The target is 2-iminobutanoate/2-iminopropanoate deaminase from Actinomycetes.

Target sequence: MTISTYFPNSRRPTGAFSPAVRAGAMVFTSGHVGTDPETGQVAGDDIAAQTRATMESIGRTLEAAGAGFADVVSMTVYLTHGEDLRGMDAVYREFFDGTFPARSTVTVAGLARPDFRVEIDAIAIA

Starting nanobody, numbered sequentially: EVQLVESGGGLVQPGGSLRLSCTASGMDYDIIAMGWYRQAPGNQRELAATINDEGRTKYADSVKGRFTISRDKNTVYLQMNSLKPEDTAVYYCHLAGGPDLYAPDEYWGQGTQVTVSS

Predicted complex (target, then binder):
Amino acid sequence: MTISTYFPNSRRPTGAFSPAVRAGAMVFTSGHVGTDPETGQVAGDDIAAQTRATMESIGRTLEAAGAGFADVVSMTVYLTHGEDLRGMDAVYREFFDGTFPARSTVTVAGLARPDFRVEIDAIAIA
Amino acid sequence: EVQLVESGGGLVQPGGSLRLSCTASGMDYDIIAMGWYRQAPGNQRELAATINDEGRTKYADSVKGRFTISRDKNTVYLQMNSLKPEDTAVYYCHLAGGPDLYAPDEYWGQGTQVTVSS
Repeated sequence: MTISTYFPNSRRPTGAFSPAVRAGAMVFTSGHVGTDPETGQVAGDDIAAQTRATMESIGRTLEAAGAGFADVVSMTVYLTHGEDLRGMDAVYREFFDGTFPARSTVTVAGLARPDFRVEIDAIAIA
Repeated sequence: EVQLVESGGGLVQPGGSLRLSCTASGMDYDIIAMGWYRQAPGNQRELAATINDEGRTKYADSVKGRFTISRDKNTVYLQMNSLKPEDTAVYYCHLAGGPDLYAPDEYWGQGTQVTVSS
């Protein structure tokens, strides 16, 4: 089985992970957070802004791997504040056309930085 | 330890020019973006210009055509032409980078004062 790695900006970062990995028809993304790709800053201090940036970043990563949101079968959403669930969901749903993948949503003690409110990963079949 | 050392600020007359520079030291990982943010008294800090690791630039509307950002490795420059009194602010160097370019660390300089007055 051939395992391929994909990078949305066509560059290989120094971190010890790949943004996406394809094994056959399966595509796995790493966890993505809500940062502005031009500045590297967190997209905002509210859940709606961070969810939108996170989902847009996942979309670019999926595209680099030859997939799209229509191919996603599973997503995991990590929140740092349980009260953010509804605000996250309102933005999250905009990325699907009425048919949603399986999803786990969990509240965690923290993410890589204290100002990150959400992290999301995806599994796709393409 | 990452440190950002800024220089090039000062007092200039309207219509004049300044060139800011900022050198990052202690950054052992890739840099995703470097840039300049400014804060005038009584205002929130705002983007002036940024340049990412692909060479893509972004400017505030208020400085487009007058400011040019460029980067050489760990040093970022801001060429500021046709300066106006409303450009008066403290200019802060910004760096985003780290081992995780998708969740980068951010670093800020101490700021350099730019004053545009007659």

Every structure and binding outcome here is predicted by computer, not measured.

We begin with Y29S/A33Y in the nanobody's CDR1. Swapped into the starting design, our template, this pair impairs predicted binding. Y29 only grazes the target's T14, while A33 rests against its T39, where a tyrosine may be too bulky. The variant cannot be placed reliably, so that remains a guess.

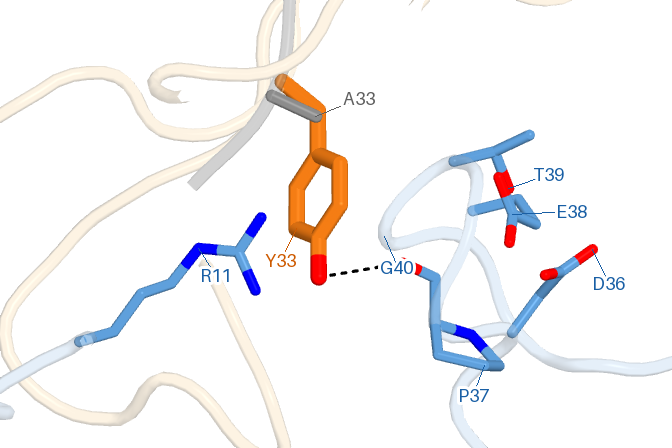
A33Y near target T39 and G40, with the old side chain gray, the new one orange and target residues blue. Only one of the repeated predictions is pictured each time, with dashes for its possible hydrogen bonds; the text goes by what most predictions agree on, which may be fewer bonds.

Round two moves to CDR2, where predicted binding with N52S/D53S/E54N worsens sharply. N52 hydrogen-bonds to the target's E38, and the two acidic residues lie loosely near its R11. Serine may fall short of E38, or the lost charge may matter, but we have no dependable structure to decide.

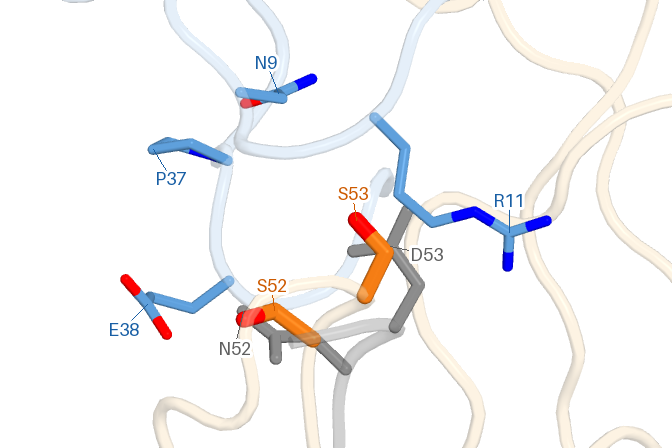
N52S and D53S near target N9, R11 and E38.

Next we evaluate Y29H/A96V, which greatly hurts modelled binding. A96, in CDR3, lies against the target's G40. Glycine lets a partner come very close, so branched valine could crowd it, though the complex is too uncertain to clear Y29H.

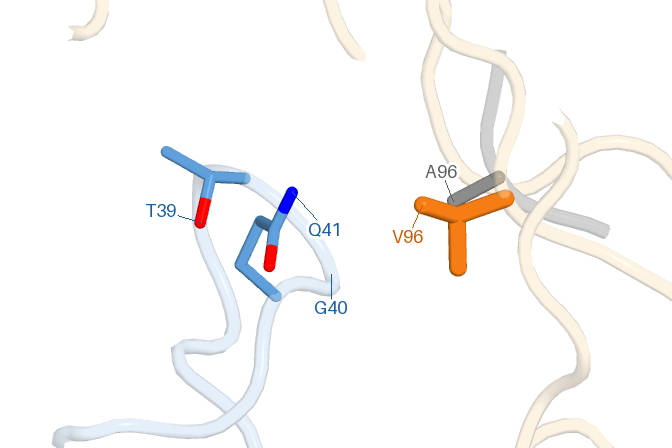
A96V beside target T39, G40 and Q41.

For E54D/A96T/L101F, the prediction is a setback. Again a branched residue replaces the alanine facing target G40. But we also shorten E54 and enlarge L101, which sits on target P13, and with no trustworthy placement we cannot divide the blame.

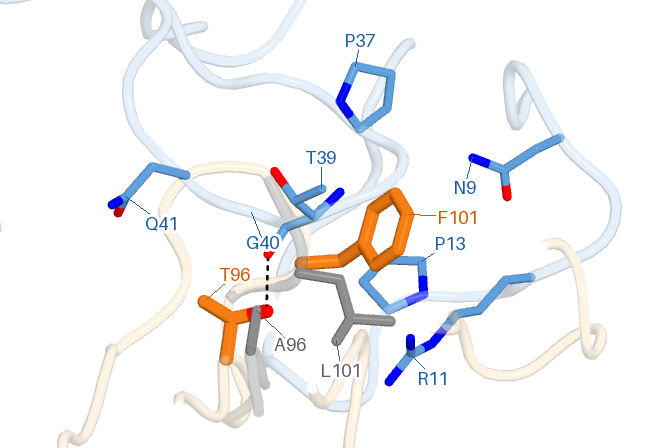
L101F and A96T with target P13, T39 and G40.

In round five, D53Q/R56Y probably impairs binding. D53 hardly reaches the target, whereas R56 forms a salt bridge with its E38. Uncharged tyrosine cannot supply that bridge, a plausible cost, although the new contacts are unresolved.

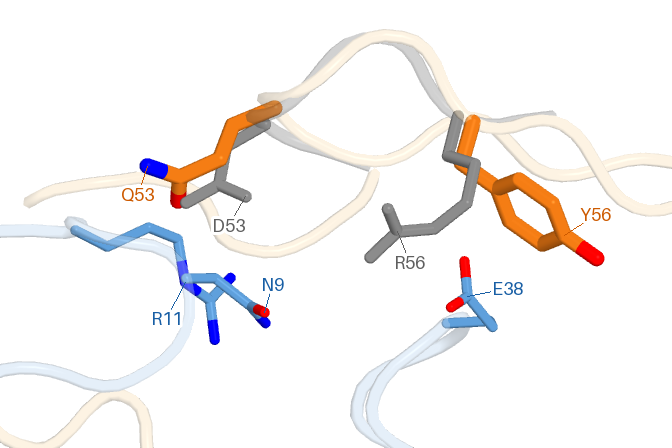
D53Q and R56Y near target N9, R11 and E38.

Following D30S/A33L/R56K, the modelled complex is much less stable. These positions originally meet target T14, T39 and E38, respectively. Lysine keeps the positive charge, so I suspect the enlargement of A33, but no convincing arrangement emerges to check that.

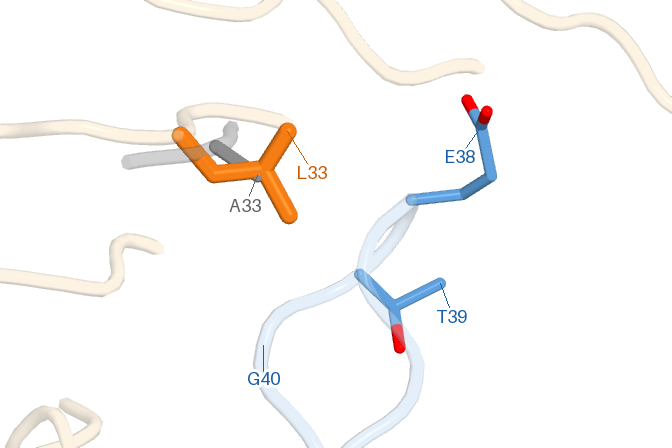
A33L beside target E38, T39 and G40.

Now take D53S alone. Placed in the template, it does not alter predicted binding. Serine brushes the target's R11 just as aspartate does, so this charge seems dispensable. That points to the other edits, or their combination, in round two. We keep the template.

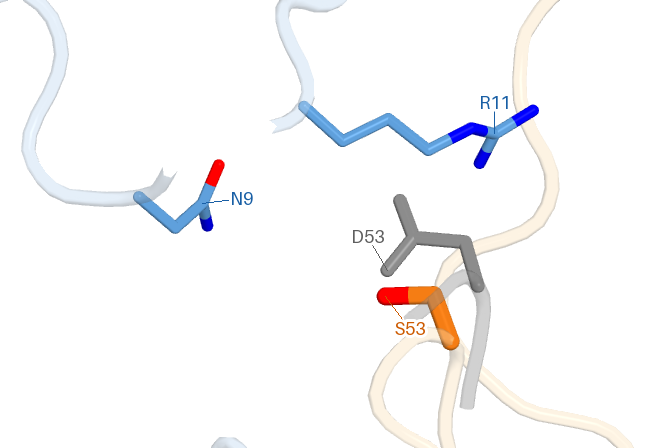
D53S near target N9 and R11.

With D53Y/A103Y, predicted binding improves. In CDR3, A103 packs only on target F116. Tyrosine adds the target's V33, A112 and R113, and hydrogen-bonds to E119: a ring for the nonpolar surfaces, a hydroxyl for the acid. Neighbouring Y102 gains target H32, though N52 loses its bond to E38. Y53 makes only glancing contact, so A103Y is the likelier contributor, but it is never tested alone. Both edits enter the template.

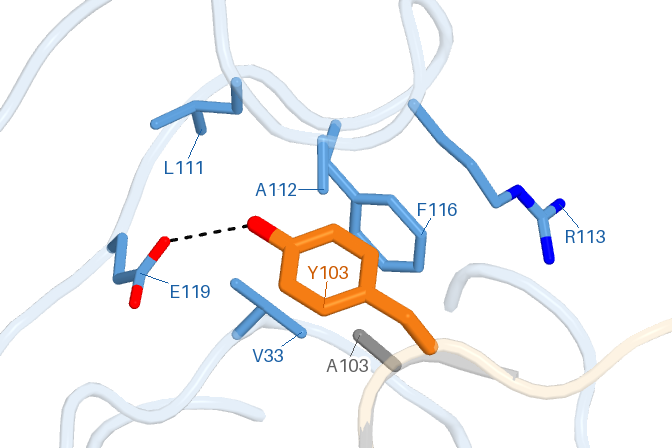
A103Y among target V33, A112, R113, F116 and E119.

We then test P104N, which hurts computed binding. The proline packs against target T35 and G40, with a backbone hydrogen bond to R113. Asparagine adds another bond to R113 but loses T35, while the nanobody's Y102 slips off target F17 and P19, and Y103 off R113. Proline's rigidity may hold the loop in a shape worth more than the extra bond.

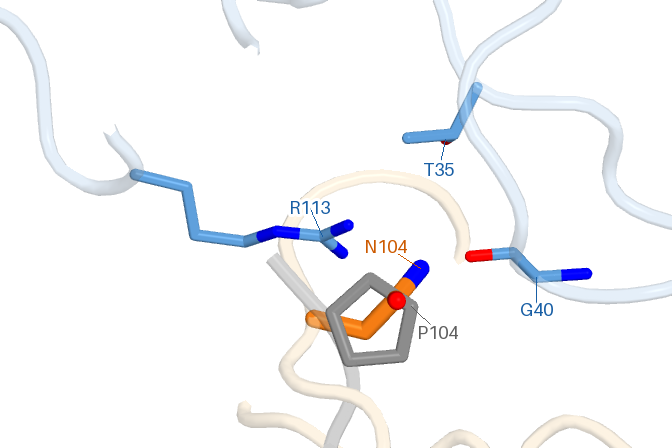
P104N beside target T35, G40 and R113.

Round ten, A33G/Y53S, is a large predicted setback, with no credible bound structure. Glycine removes the methyl group facing target T39 and loosens the backbone. Serine at 53 was tolerated earlier, which casts suspicion on A33G, although this time the serine displaces a tyrosine near target N9 and R11.

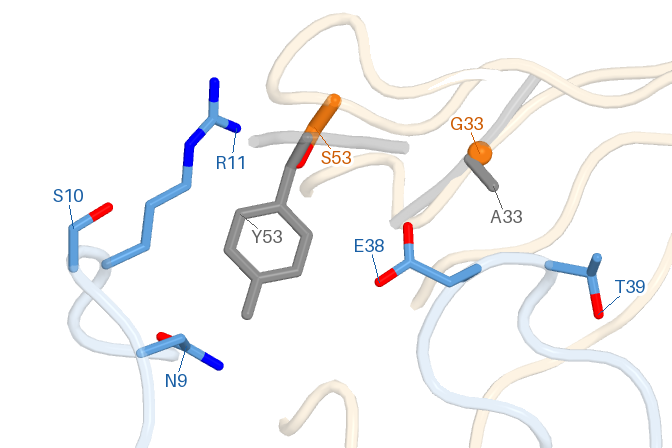
Y53S and A33G with target N9, R11 and T39.

P104Y probably impairs binding severely. We cannot tell where this variant would sit, but tyrosine, like asparagine, gives up proline's backbone constraint. Its large ring may also fit poorly by the target's T35 and G40.

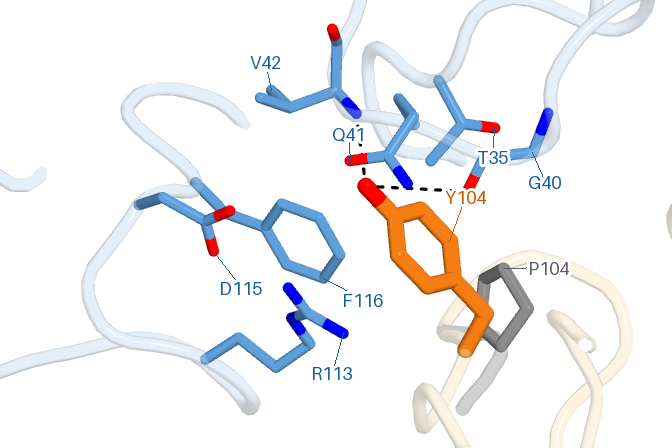
P104Y near target T35, G40, R113 and F116.

After Y102W/Y103K, the predicted complex is less stable. Tryptophan keeps target F17, P19 and H32 and adds P8 and T14, but the backbone hydrogen bond to T35 disappears. Lysine makes a salt bridge with target E119 while giving up A112 and R113. Evidently a broader ring and a new charge pair do not together repay what is lost.

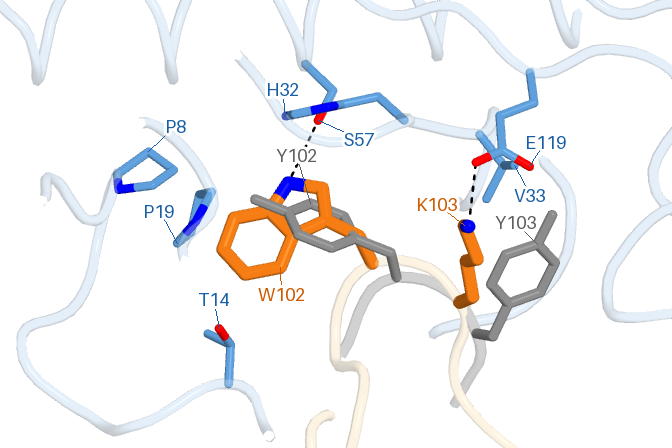
Y102W and Y103K with target P19, H32, V33 and E119.

Introduced into CDR2 of the template, T50I greatly weakens predicted binding. Threonine only skims the target's E38 and T39, so its contacts hardly explain a loss this large, and the variant has no reliable placement. Perhaps the larger, nonpolar isoleucine crowds this polar loop.

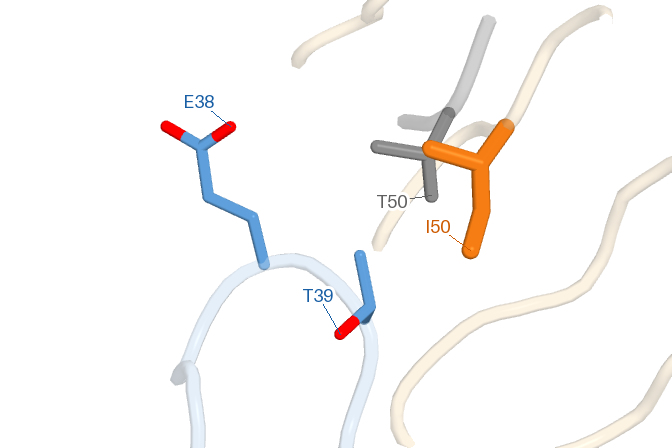
T50I near target E38 and T39.

Modelled binding with Y29Q/G97L/S101 in place of L101 improves. Q29 just reaches target T14, and position 97 has no lasting contact before or after. The clearest change is at 101: leucine only brushes target P13 and T35, whereas serine nestles against H32 and pairs backbone to backbone with V33. The smaller side chain may let CDR3 settle closer. Elsewhere, the nanobody gains packing on target P37 and F116 but loses its K58 salt bridge to D36 and its P99 backbone bond to G15. No edit is isolated, and all three carry forward.

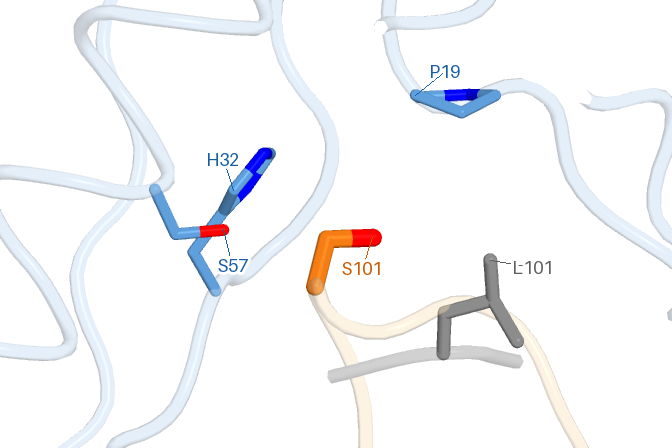
L101S with target P19, H32 and S57, the old binder laid onto the new pose.

Back in CDR1 we try D30P, which neither helps nor hurts predicted binding. Aspartate sits at the fringe of target R11 and R12. Proline packs on R11, and the nanobody's K58 regains its salt bridge, yet neither brings a net benefit. The template keeps D30.

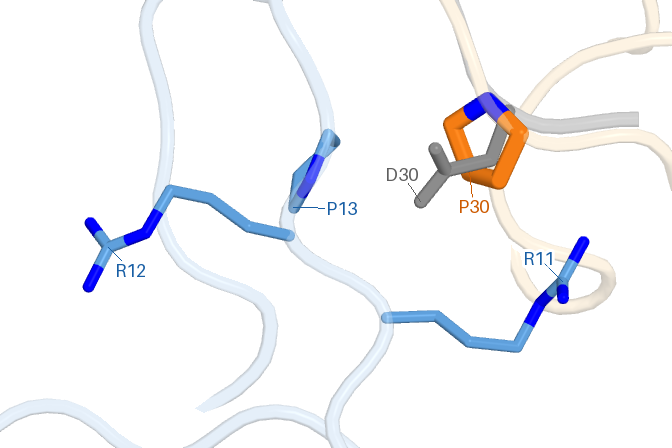
D30P beside target R11, R12 and P13.

For P99Y, the prediction is an improvement. This CDR3 proline packs only on target P13. Tyrosine keeps that, adds F7, G15, F17 and P19, and hydrogen-bonds to the backbone of G15 and F17. The K58 salt bridge also returns, though the nanobody's I32 leaves target P37. A patch of phenylalanines and prolines with available backbone groups seems well matched to a ring carrying a hydroxyl. Y99 joins the template.

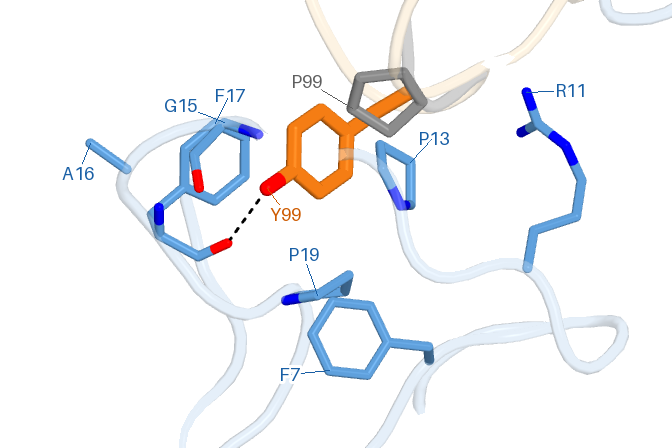
P99Y among target F7, P13, G15, F17 and P19.

N52Y probably weakens binding a great deal. In the template, this CDR2 asparagine hydrogen-bonds to the backbone of target P37 and packs on E38. Tyrosine is likely too long to reproduce that close fit, though the variant's position is too uncertain to confirm it.

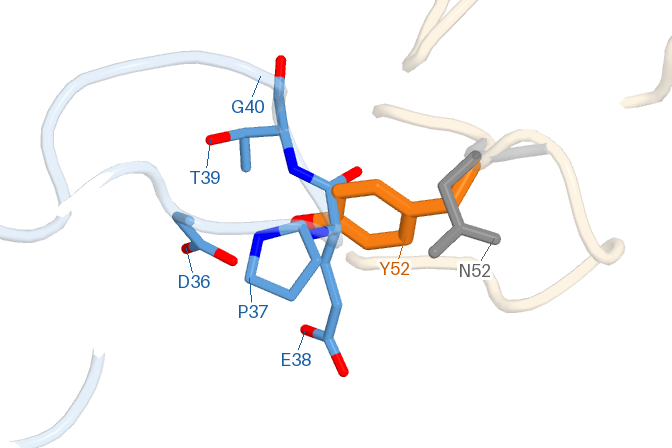
N52Y near target P37 and E38, the variant laid onto the earlier design's pose.

The best design overall carries Y29Q/D53Y/G97L/P99Y/L101S/A103Y. It is predicted to bind far better than the start, with a confidently modelled interface.

Final nanobody: EVQLVESGGGLVQPGGSLRLSCTASGMDQDIIAMGWYRQAPGNQRELAATINYEGRTKYADSVKGRFTISRDKNTVYLQMNSLKPEDTAVYYCHLALGYDSYYPDEYWGQGTQVTVSS

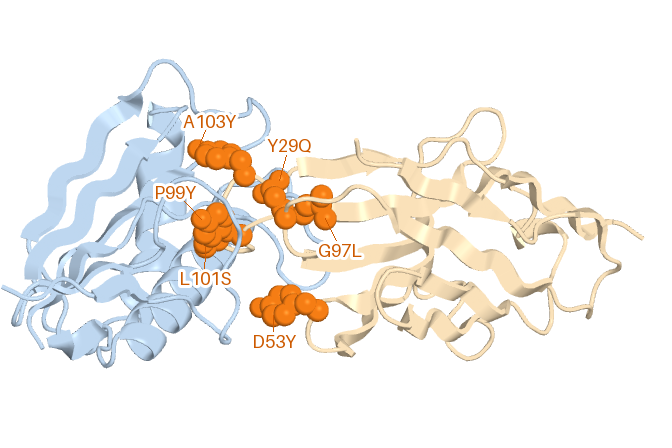
The whole final complex, target pale blue and nanobody pale orange, with side chains that differ from the start as orange spheres.

So what does this target want? The predictions favor a CDR3 that offers tyrosines to two patches: Y99 to the target's F7, P13, F17 and P19, and Y103 to its V33, A112, F116 and E119. Each combines packing with hydrogen bonding, though only Y99 was shown to help alone. Around them, the favored design has a small serine at 101 pairing with target V33, Y102 bonding through its backbone to T35, a rigid proline at 104, and E106 answering the charge of R113.

Against the target's loop from D36 to Q41, the predictions favor keeping what is there: alanines at 33 and 96, compact polar residues at 50 and 52, framework Y37 bonding to Q41, and K58 opposite D36. Positions 30 and 53 appear more forgiving. Avoid added bulk at 50 and 52, avoid replacing P104, and be wary of changing either alanine, although that evidence comes only from combined edits. And do not assume that an extra hydrogen bond or salt bridge will improve predicted binding when it comes at the cost of existing packing.